# Changes to a helical minibinder against a Mur ligase domain

The target was a Mur ligase C-terminal domain-containing protein from an Aerophobetes bacterium, and the starting design was a 63-residue minibinder.

Target sequence: MRKFEGEEVVVSRDEISFTGSHNLENILSAIAIASLYRLEREAVREALLEFKGLPHRCEPVARIRGVDFINDSKATNEGAVKSCLESIVQPIILIMGGKDKGANFFYLRNAIKERVKRVILLGEAKRVIKAQLNTICPLSEVENMRDAVTEAFNKAQKGDCVLLSPACASFDQFKNYEERGEVFKEEVRKLDS

Starting design: MSRSERRRDKHKRMVKNILSLVFLLQEYIDLAKSGYPGAEDGMRETLKEIIETIKELIKVIKE

Predicted complex (target, then binder):
């Protein structure tokens, strides 16, 4: 099917800014929910056309001097981090850390060894992450998100990706993962001023 | 903005939220099937957010 279902909502697949496995099913589910609750047809159409993917989940932020910045603040566990790492083809500078909740950071060792040039650590879990990953790749320790972004950019080369994918809850330094992600994006935007 | 433009913008934001939650739930389902640690917790958290979103939708309809 080359067009989305709905007699009164006509959006072709090539008008949607993203693709992938299950995307059509997910879009149809969202349309069905919106229709069930009688949301306006044009609002549904506009939302579909403007949707750029999940906020704070492997979310592209910027490209600055050839370096891509990706916000994955929603990744509060090691499995989510591994998933995002596997989706990125560029060499990665990874920002990790937060509240230690007993995650097994060593689970990530092979993905990090294969894809990550350096891990930048912040938050309460710095020591635990360092202990588990110290022999896997170079590490930097910082105290806040501003320093994390600055250090990551200083170590990055054209073609690299700076990724915030913490593997940790955020409440040691932030109200929630949304705030952590917004602070990361704000600090990234300051690099381009 | 006119009243109708504000209503459309509100509905648009609700649809974007629904989209985000549907995509996130599917992602955690896929991760759980692959045995990724923490995926089941991610599913549970996402389902709670969906339930809260439905409650808000019901309130909007009743008004």
């Amino acid at each position: 099917m080359r067009k989305f279902e709905g007699e009164e909502v006509v959006v072709s697949r090539d008008e949607i800014s993203f693709t992938g496995s299950h995307n059509l099913e997910n879009i149809l589910s969202a349309i069905a929910i919106a229709s069930l609750y009688r949301l306006e047809r044009e609002a549904v159409r506009e939302a579909l056309l403007e949707f750029k993917g999940l906020p704070h989940r492997c979310e592209p932020v910027a490209r600055i001097r050839g370096v891509d910045f990706i916000n994955d603040s929603k990744a509060t566990n090691e499995g989510a981090v591994k998933s995002c790492l596997e989706s990125i083809v560029q060499p990665i500078i990874l920002i990790m850390g937060g509240k230690d909740k007993g995650a097994n950071f060593f689970y990530l060792r092979n993905a990090i060894k294969e894809r990550v040039k350096r891990v930048i650590l912040l938050g309460e879990a710095k020591r635990v992450i360092k202990a588990q990953l110290n022999t896997i790749c170079p590490l930097s320790e910082v105290e806040n998100m501003r320093d994390a972004v600055t250090e990551a950019f200083n170590k990055a080369q054209k073609g690299d990706c700076v990724l915030l994918s913490p593997a940790c809850a955020s409440f040691d330094q932030f109200k929630n993962y949304e705030e952590r992600g917004e602070v990361f994006k704000e600090e990234v935007r300051k690099l381009d001023s | 903005m006119s009243r109708s433009e504000r209503r459309r913008d509100k509905h648009k934001r609700m649809v974007k939220n629904i989209l985000s939650l549907v995509f996130l739930l599917q992602e955690y389902i896929d991760l759980a099937k692959s045995g990724y640690p923490g995926a089941e917790d991610g599913m549970r958290e996402t389902l709670k957010e969906i339930i809260e979103t439905i409650k808000e939708l019901i309130k909007v309809i009743k008004e």

No binder described here was made or assayed; all structures and binding effects are predictions.

The binder's first helix supplied most of the interface. Its Val15, Ile18, Leu19 and Phe23 lay against a largely nonpolar target surface, while its arginines and lysines paired with target Glu40, Glu46 and Glu50. The binder's loop reached target Gly79, and its second helix rested on target Tyr37. Each design was compared with the parent sequence, meaning the best one up to that point.

## Lys12Gln + Val15Ile + Gly38Ala

Binder Lys12 formed salt bridges with target Glu46 and Glu50, Val15 sat against target Leu39, Val44 and Ala47, and Gly38 grazed target Asn77. The design was predicted to bind far worse and had no reliable pose. The larger isoleucine may have crowded valine's site, but the three effects could not be separated.

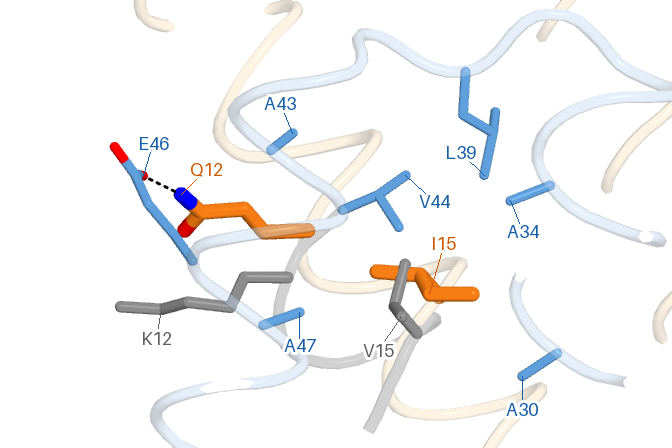
Lys12Gln and Val15Ile near target Leu39, Val44, Glu46 and Ala47, with old side chains gray, new ones orange and target residues blue. Only one of the repeated predictions is pictured each time, with dashes for its possible hydrogen bonds; the text counts only contacts that most of the models share.

## Lys16Asp

Binder Lys16 touched target Ala47 and paired with target Glu50. Predicted affinity fell sharply, and the binder's placement became uncertain. Aspartate would set a negative charge beside the glutamate, and that repulsion probably cost more than the missing salt bridge.

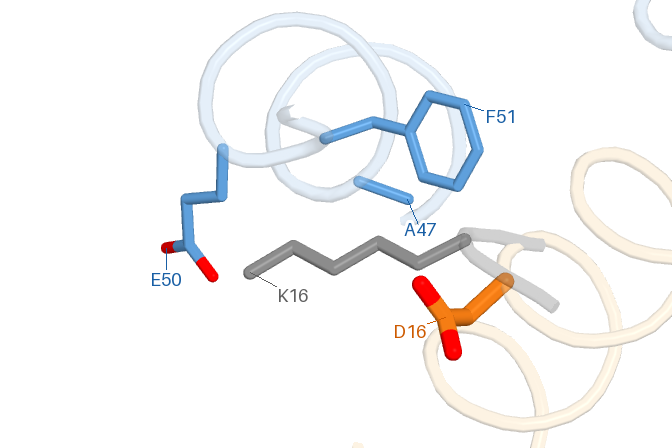
Lys16Asp beside target Ala47, Glu50 and Phe51.

## Lys12Phe + Phe23Met + Tyr36Glu

Besides the salt-bridging Lys12, this design replaced binder Phe23, which nestled among target Phe18, Ile27, Phe51 and Leu54, and Tyr36, which lay on target Gly79, Lys82 and Ser83 and hydrogen-bonded to Glu86. It was predicted to bind worse, with no dependable pose. Flexible methionine may have filled the ring's space poorly, though that change was not isolated.

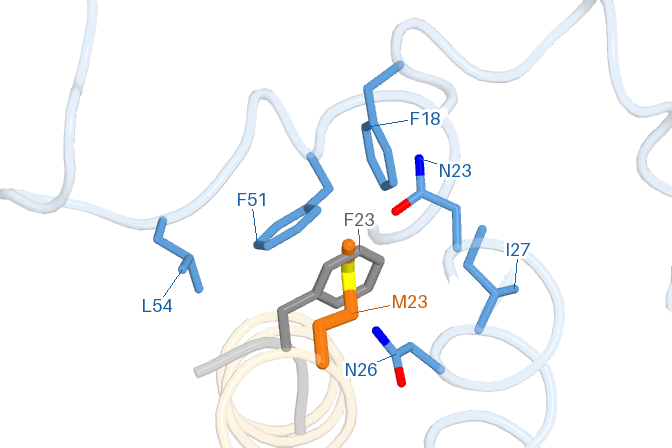
Phe23Met, overlaid on the earlier design's pose, among target Phe18, Ile27, Phe51 and Leu54.

## Ile18Leu

Binder Ile18 rested on target Ala30 and Ile33. Leucine lowered predicted affinity and left the pose unresolved. The two side chains are equal in size but branch at different carbons, so this site seemed sensitive to shape as well as hydrophobicity.

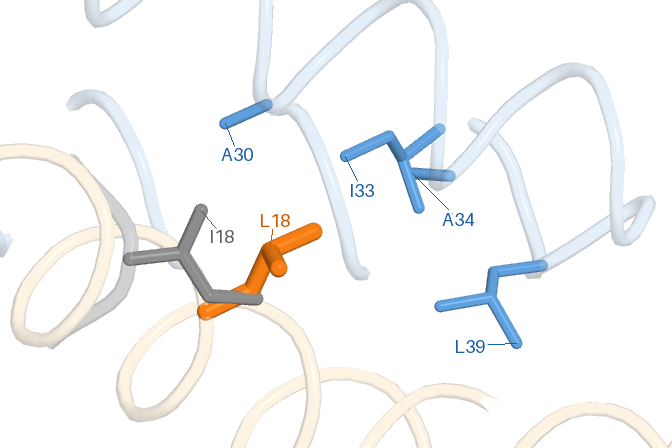
Ile18Leu next to target Ala30 and Ile33.

## Leu57Phe

In the binder's second helix, Leu57 contacted target Tyr37 and Leu39. The phenylalanine design was predicted to bind worse, and no trustworthy pose emerged. A rigid, flat ring may have fitted between those residues less readily than leucine.

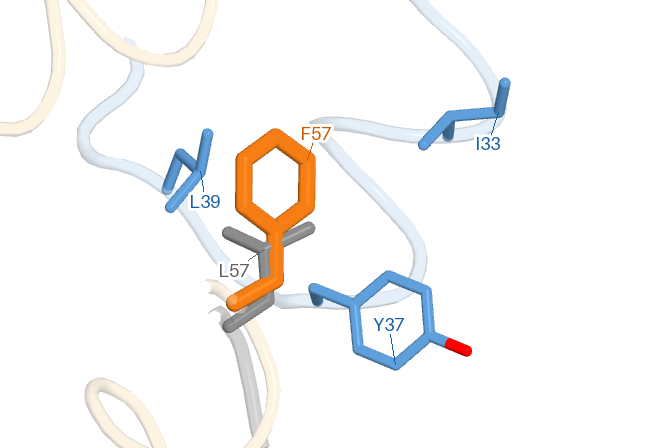
Leu57Phe with target Ile33, Tyr37 and Leu39.

## Val15Gln

Binder Val15 was tucked against target Leu39, Val44 and Ala47. With glutamine, predicted affinity was much lower and the complex was poorly defined. The longer side chain probably lacked room, and these nonpolar neighbors offered its amide little hydrogen bonding.

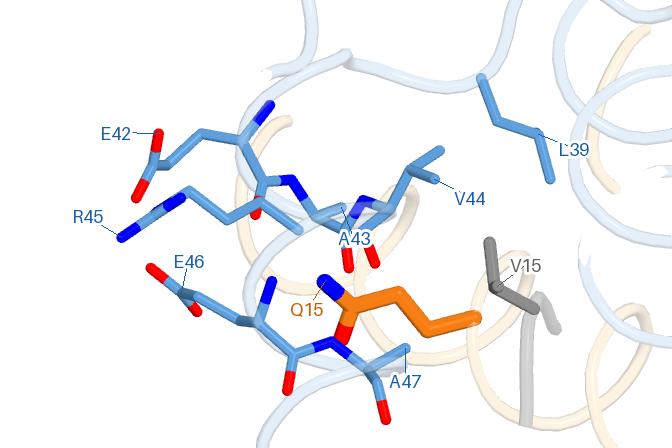
Val15Gln, superimposed on the earlier design's pose, near target Leu39, Val44 and Ala47.

## Phe23Gln + Leu24Val + Glu27Trp

Binder Phe23 occupied its aromatic site, Leu24 touched target Leu54 and Lys74, and Glu27 formed a salt bridge with target Arg57. This combination was predicted to bind far worse and gave no credible pose. Losing both nonpolar packing and a charge pair could explain the drop, although no single change could be blamed.

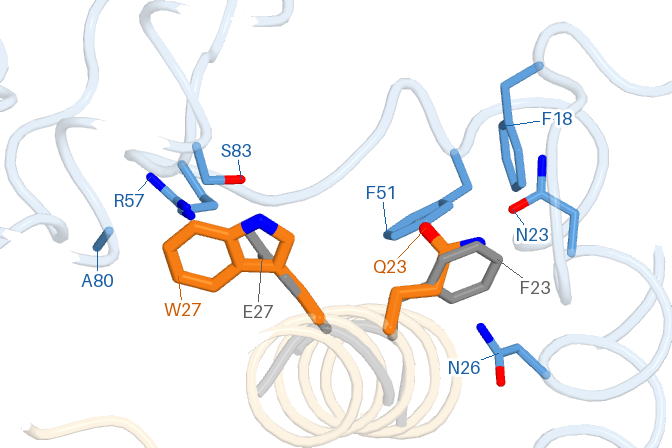
Phe23Gln and Glu27Trp, placed on the earlier design's pose, with target Phe18, Phe51 and Arg57.

## Ser34Phe + Ile61Phe

Binder Ser34 had no persistent target contact, and Ile61 leaned on target Tyr37. Predicted affinity rose, and this design became the parent sequence. Phe61 kept the Tyr37 contact and also reached target Arg38, while Phe34 still made no lasting contact. Broader packing at position 61 was a plausible cause, but neither change was tried alone.

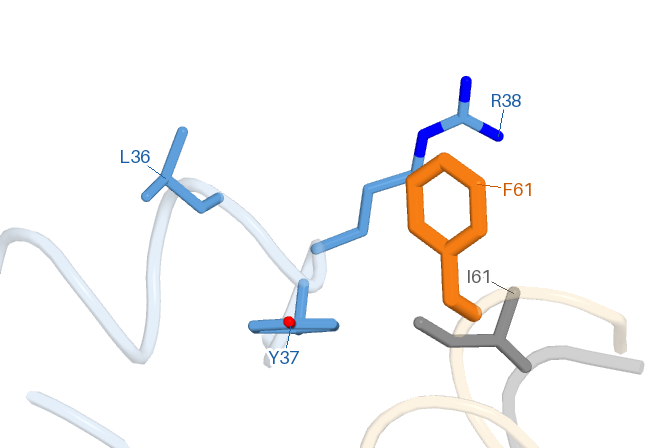
Ile61Phe against target Leu36, Tyr37 and Arg38.

## Phe23Leu + Gln26Leu + Phe61Trp

In the parent sequence, Phe23 lay among target Phe18, Phe51 and Leu54, Gln26 touched target His22, and Phe61 covered target Tyr37 and Arg38. The design was predicted to bind much worse, without a settled pose. It was the third weaker design lacking the Phe23 ring, which suggested a role for that ring without proving one.

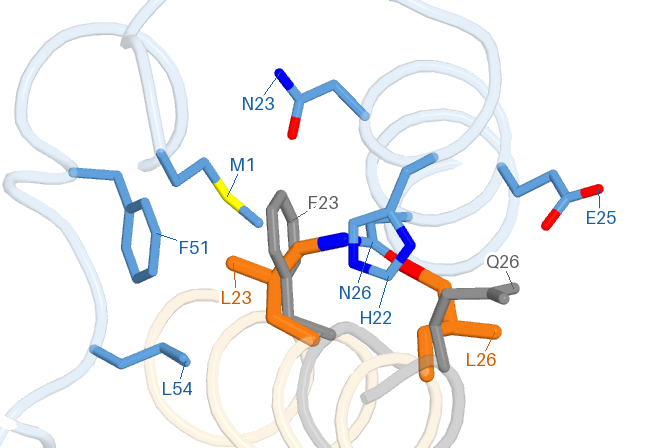
Phe23Leu and Gln26Leu near target His22, Asn26, Phe51 and Leu54.

## Lys16Leu + Glu27Asp + Leu57Ala

Binder Lys16 paired with target Glu50, Glu27 paired with target Arg57, and Leu57 lay on target Tyr37 and Leu39. Lower affinity was predicted, and the pose was uncertain. Aspartate may have been too short to reach Arg57, or alanine too small to replace leucine's packing.

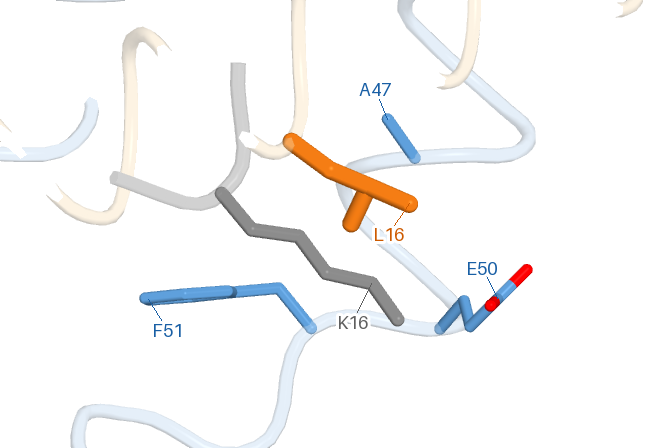
Lys16Leu alongside target Ala47, Glu50 and Phe51.

## His11Arg + Glu27Gln + Asp30Leu

Binder His11 sat on target Leu39 and hydrogen-bonded to the backbone of target Glu40. Glu27 bridged to target Arg57, and Asp30 brushed target His22. Predicted affinity dropped steeply, and no reliable pose was found. Disrupting either the backbone hydrogen bond or the salt bridge could have contributed.

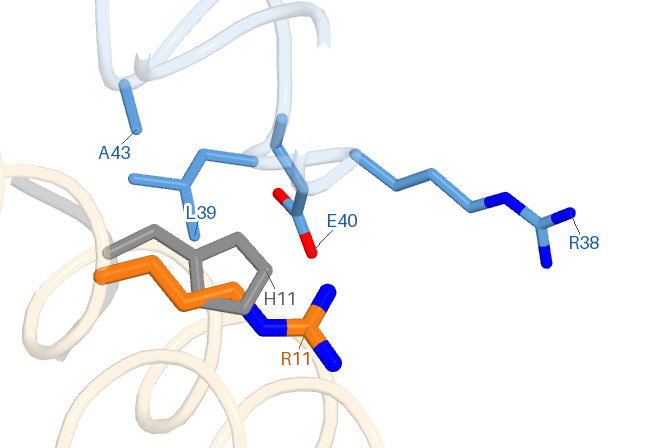
His11Arg, overlaid on the earlier design's pose, near target Arg38, Leu39 and Glu40.

## Lys12Phe + Lys16Leu

Both binder lysines lay over target Ala47 and paired with target Glu50, and Lys12 also paired with target Glu46. Predicted affinity was essentially unchanged, so the parent sequence stayed. Phe12 lay against target Glu46, Ala47 and Glu50, Leu16 additionally reached target Phe51, and binder Leu19 picked up target Ala47. New packing apparently offset the lost salt bridges. This hinted that the accompanying changes had caused the losses in earlier designs containing Phe12 or Leu16.

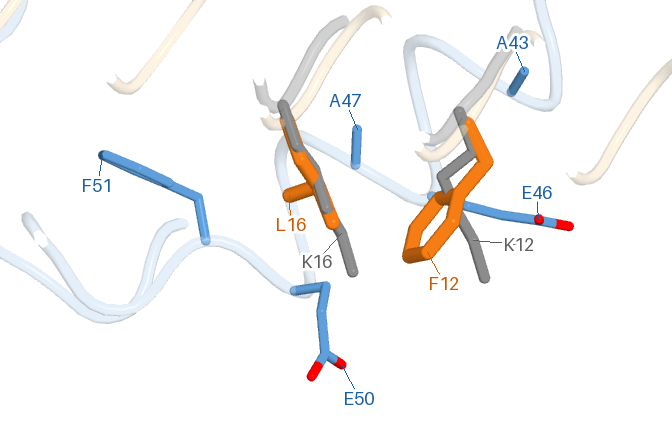
Lys12Phe and Lys16Leu over target Glu46, Ala47, Glu50 and Phe51.

## Lys12Ile + Val15Trp

These changes replaced binder Lys12, partner of target Glu46 and Glu50, and Val15, seated on target Leu39, Val44 and Ala47. The design was predicted to bind far worse and could not be placed reliably. Since position 12 had tolerated a nonpolar residue, tryptophan's bulk in valine's small site was the likelier cause.

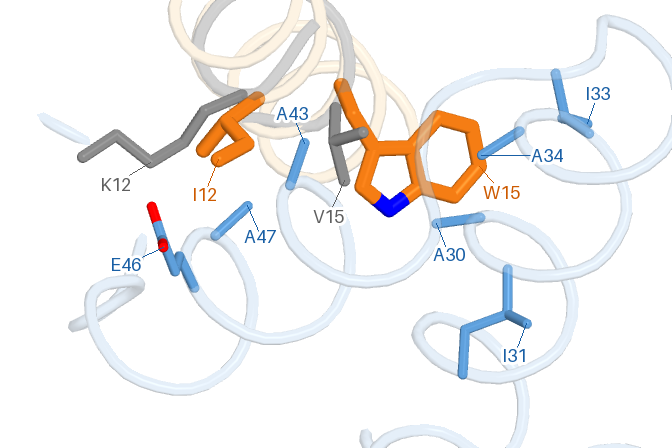
Val15Trp and Lys12Ile, superimposed on the earlier design's pose, near target Ala30, Ile33, Ala43 and Ala47.

## Tyr36Glu

In the parent sequence, Tyr36 in the binder's loop packed only against target Gly79. Glutamate was predicted to bind better and was carried forward. Glu36 formed a salt bridge with target Lys101, binder Phe34 now met target Asn77 and Glu78, and binder Glu27 touched target Lys74. The charge pair and the added packing probably both helped. The same change had appeared in a weaker design, where Phe23Met may have masked its benefit.

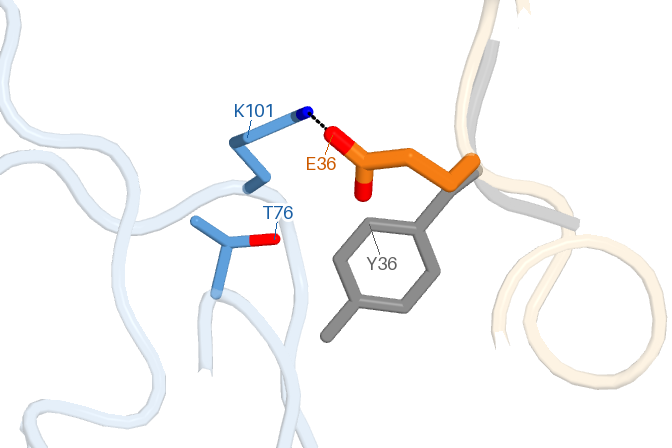
Tyr36Glu near target Thr76 and Lys101, with the old binder laid onto the new pose.

## His11Arg + Lys12Phe + Glu27Ser

Binder His11 hydrogen-bonded to the target Glu40 backbone, Lys12 paired with target Glu46 and Glu50, and Glu27 touched target Lys74 and paired with Arg57. Predicted affinity was far lower, with no convincing pose. This was the second large loss in which His11 and Glu27 were replaced together, so either or both could have been responsible.

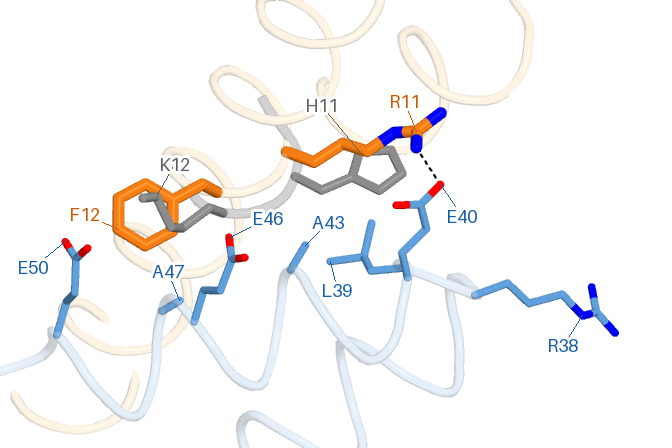
Lys12Phe and His11Arg near target Leu39, Glu40, Glu46 and Glu50.

## Val22Ile

Binder Val22 contacted target Asn26. The isoleucine design was predicted to bind about as well as the parent sequence, which was retained. Ile22 also reached target Ser29 and Ala30, so there seemed to be room for another methyl group, but the extra contacts brought no evident benefit.

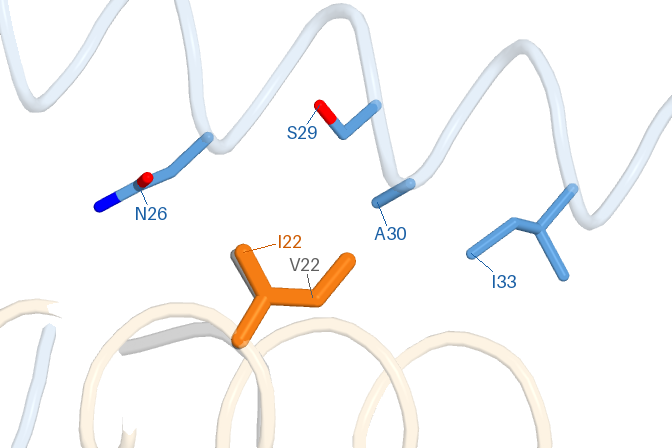
Val22Ile against target Asn26, Ser29 and Ala30.

## Leu31Asp + Ile58Glu + Phe61Trp

Binder Leu31 only skimmed target Thr76 and Asn77, Ile58 grazed target Tyr37, and Phe61 lay on target Tyr37 and Arg38. Predicted affinity was much higher, making this the new parent sequence. Asp31 hydrogen-bonded to target Asn77, as Glu36 now did too, and binder Glu27 gained contact with target Leu54. Glu58 settled against Tyr37, and Trp61 kept both of phenylalanine's partners.

Aspartate probably suited the polar target loop better than leucine, and the larger ring may have packed more fully, but the gain belonged to the three changes together. Trp61's presence here suggested that positions 23 and 26 lay behind the earlier loss involving it.

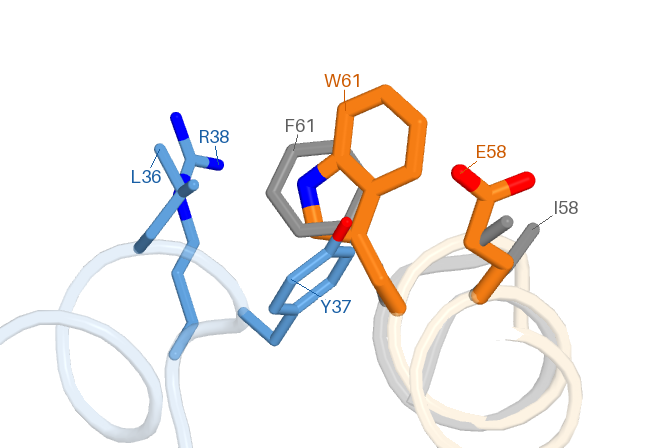
Phe61Trp and Ile58Glu beside target Leu36, Tyr37 and Arg38.

## Leu19Trp

Binder Leu19 sat among target Ile27, Ala30, Leu48 and Phe51. Tryptophan was predicted to bind far worse. It kept those neighbors and added target Phe18, but binder Phe23 lost target Ile27, Gln26 lost target His22, and Glu27 lost target Leu54. The bulky ring seemed to wedge the next stretch of helix away from the target.

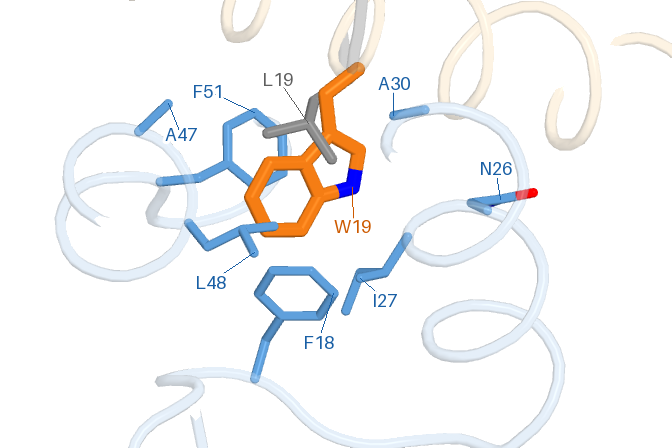
Leu19Trp among target Phe18, Ile27, Ala30, Leu48 and Phe51.

## The final design and what the target favors

The best design differed from the start by Leu31Asp + Ser34Phe + Tyr36Glu + Ile58Glu + Ile61Trp. It was predicted to bind far better than the starting design, and its interface was modelled with confidence.

Final design: MSRSERRRDKHKRMVKNILSLVFLLQEYIDDAKFGEPGAEDGMRETLKEIIETIKELEKVWKE

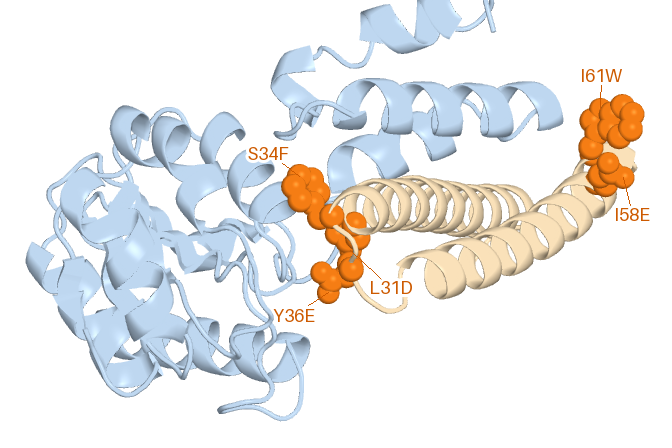
The final complex, with the target pale blue, the binder pale orange and side chains that differ from the start as orange spheres.

The predictions favored a closely fitted nonpolar face on the binder's first helix: small Val15, branched Ile18, medium-sized Leu19 and, on evidence from combined changes only, aromatic Phe23. They disfavored extra bulk at 15 or 19, polarity at 15, and even a change of branching at 18. Position 22 accepted valine or isoleucine.

Around that core, the predictions supported keeping binder His11 for the target Glu40 backbone and Glu27 for target Arg57, though neither was changed alone. Binder positions 12 and 16 tolerated either lysines or a phenylalanine and leucine pair, but aspartate at 16, facing target Glu50, was strongly disfavored.

The predicted gains came at the edges. Near target Thr76, Asn77 and Lys101, the favored binder carried acidic side chains at 31 and 36, with Phe34 packing alongside. At target Tyr37 and Arg38, it kept leucine at 57 and placed glutamate at 58 and a large aromatic ring at 61.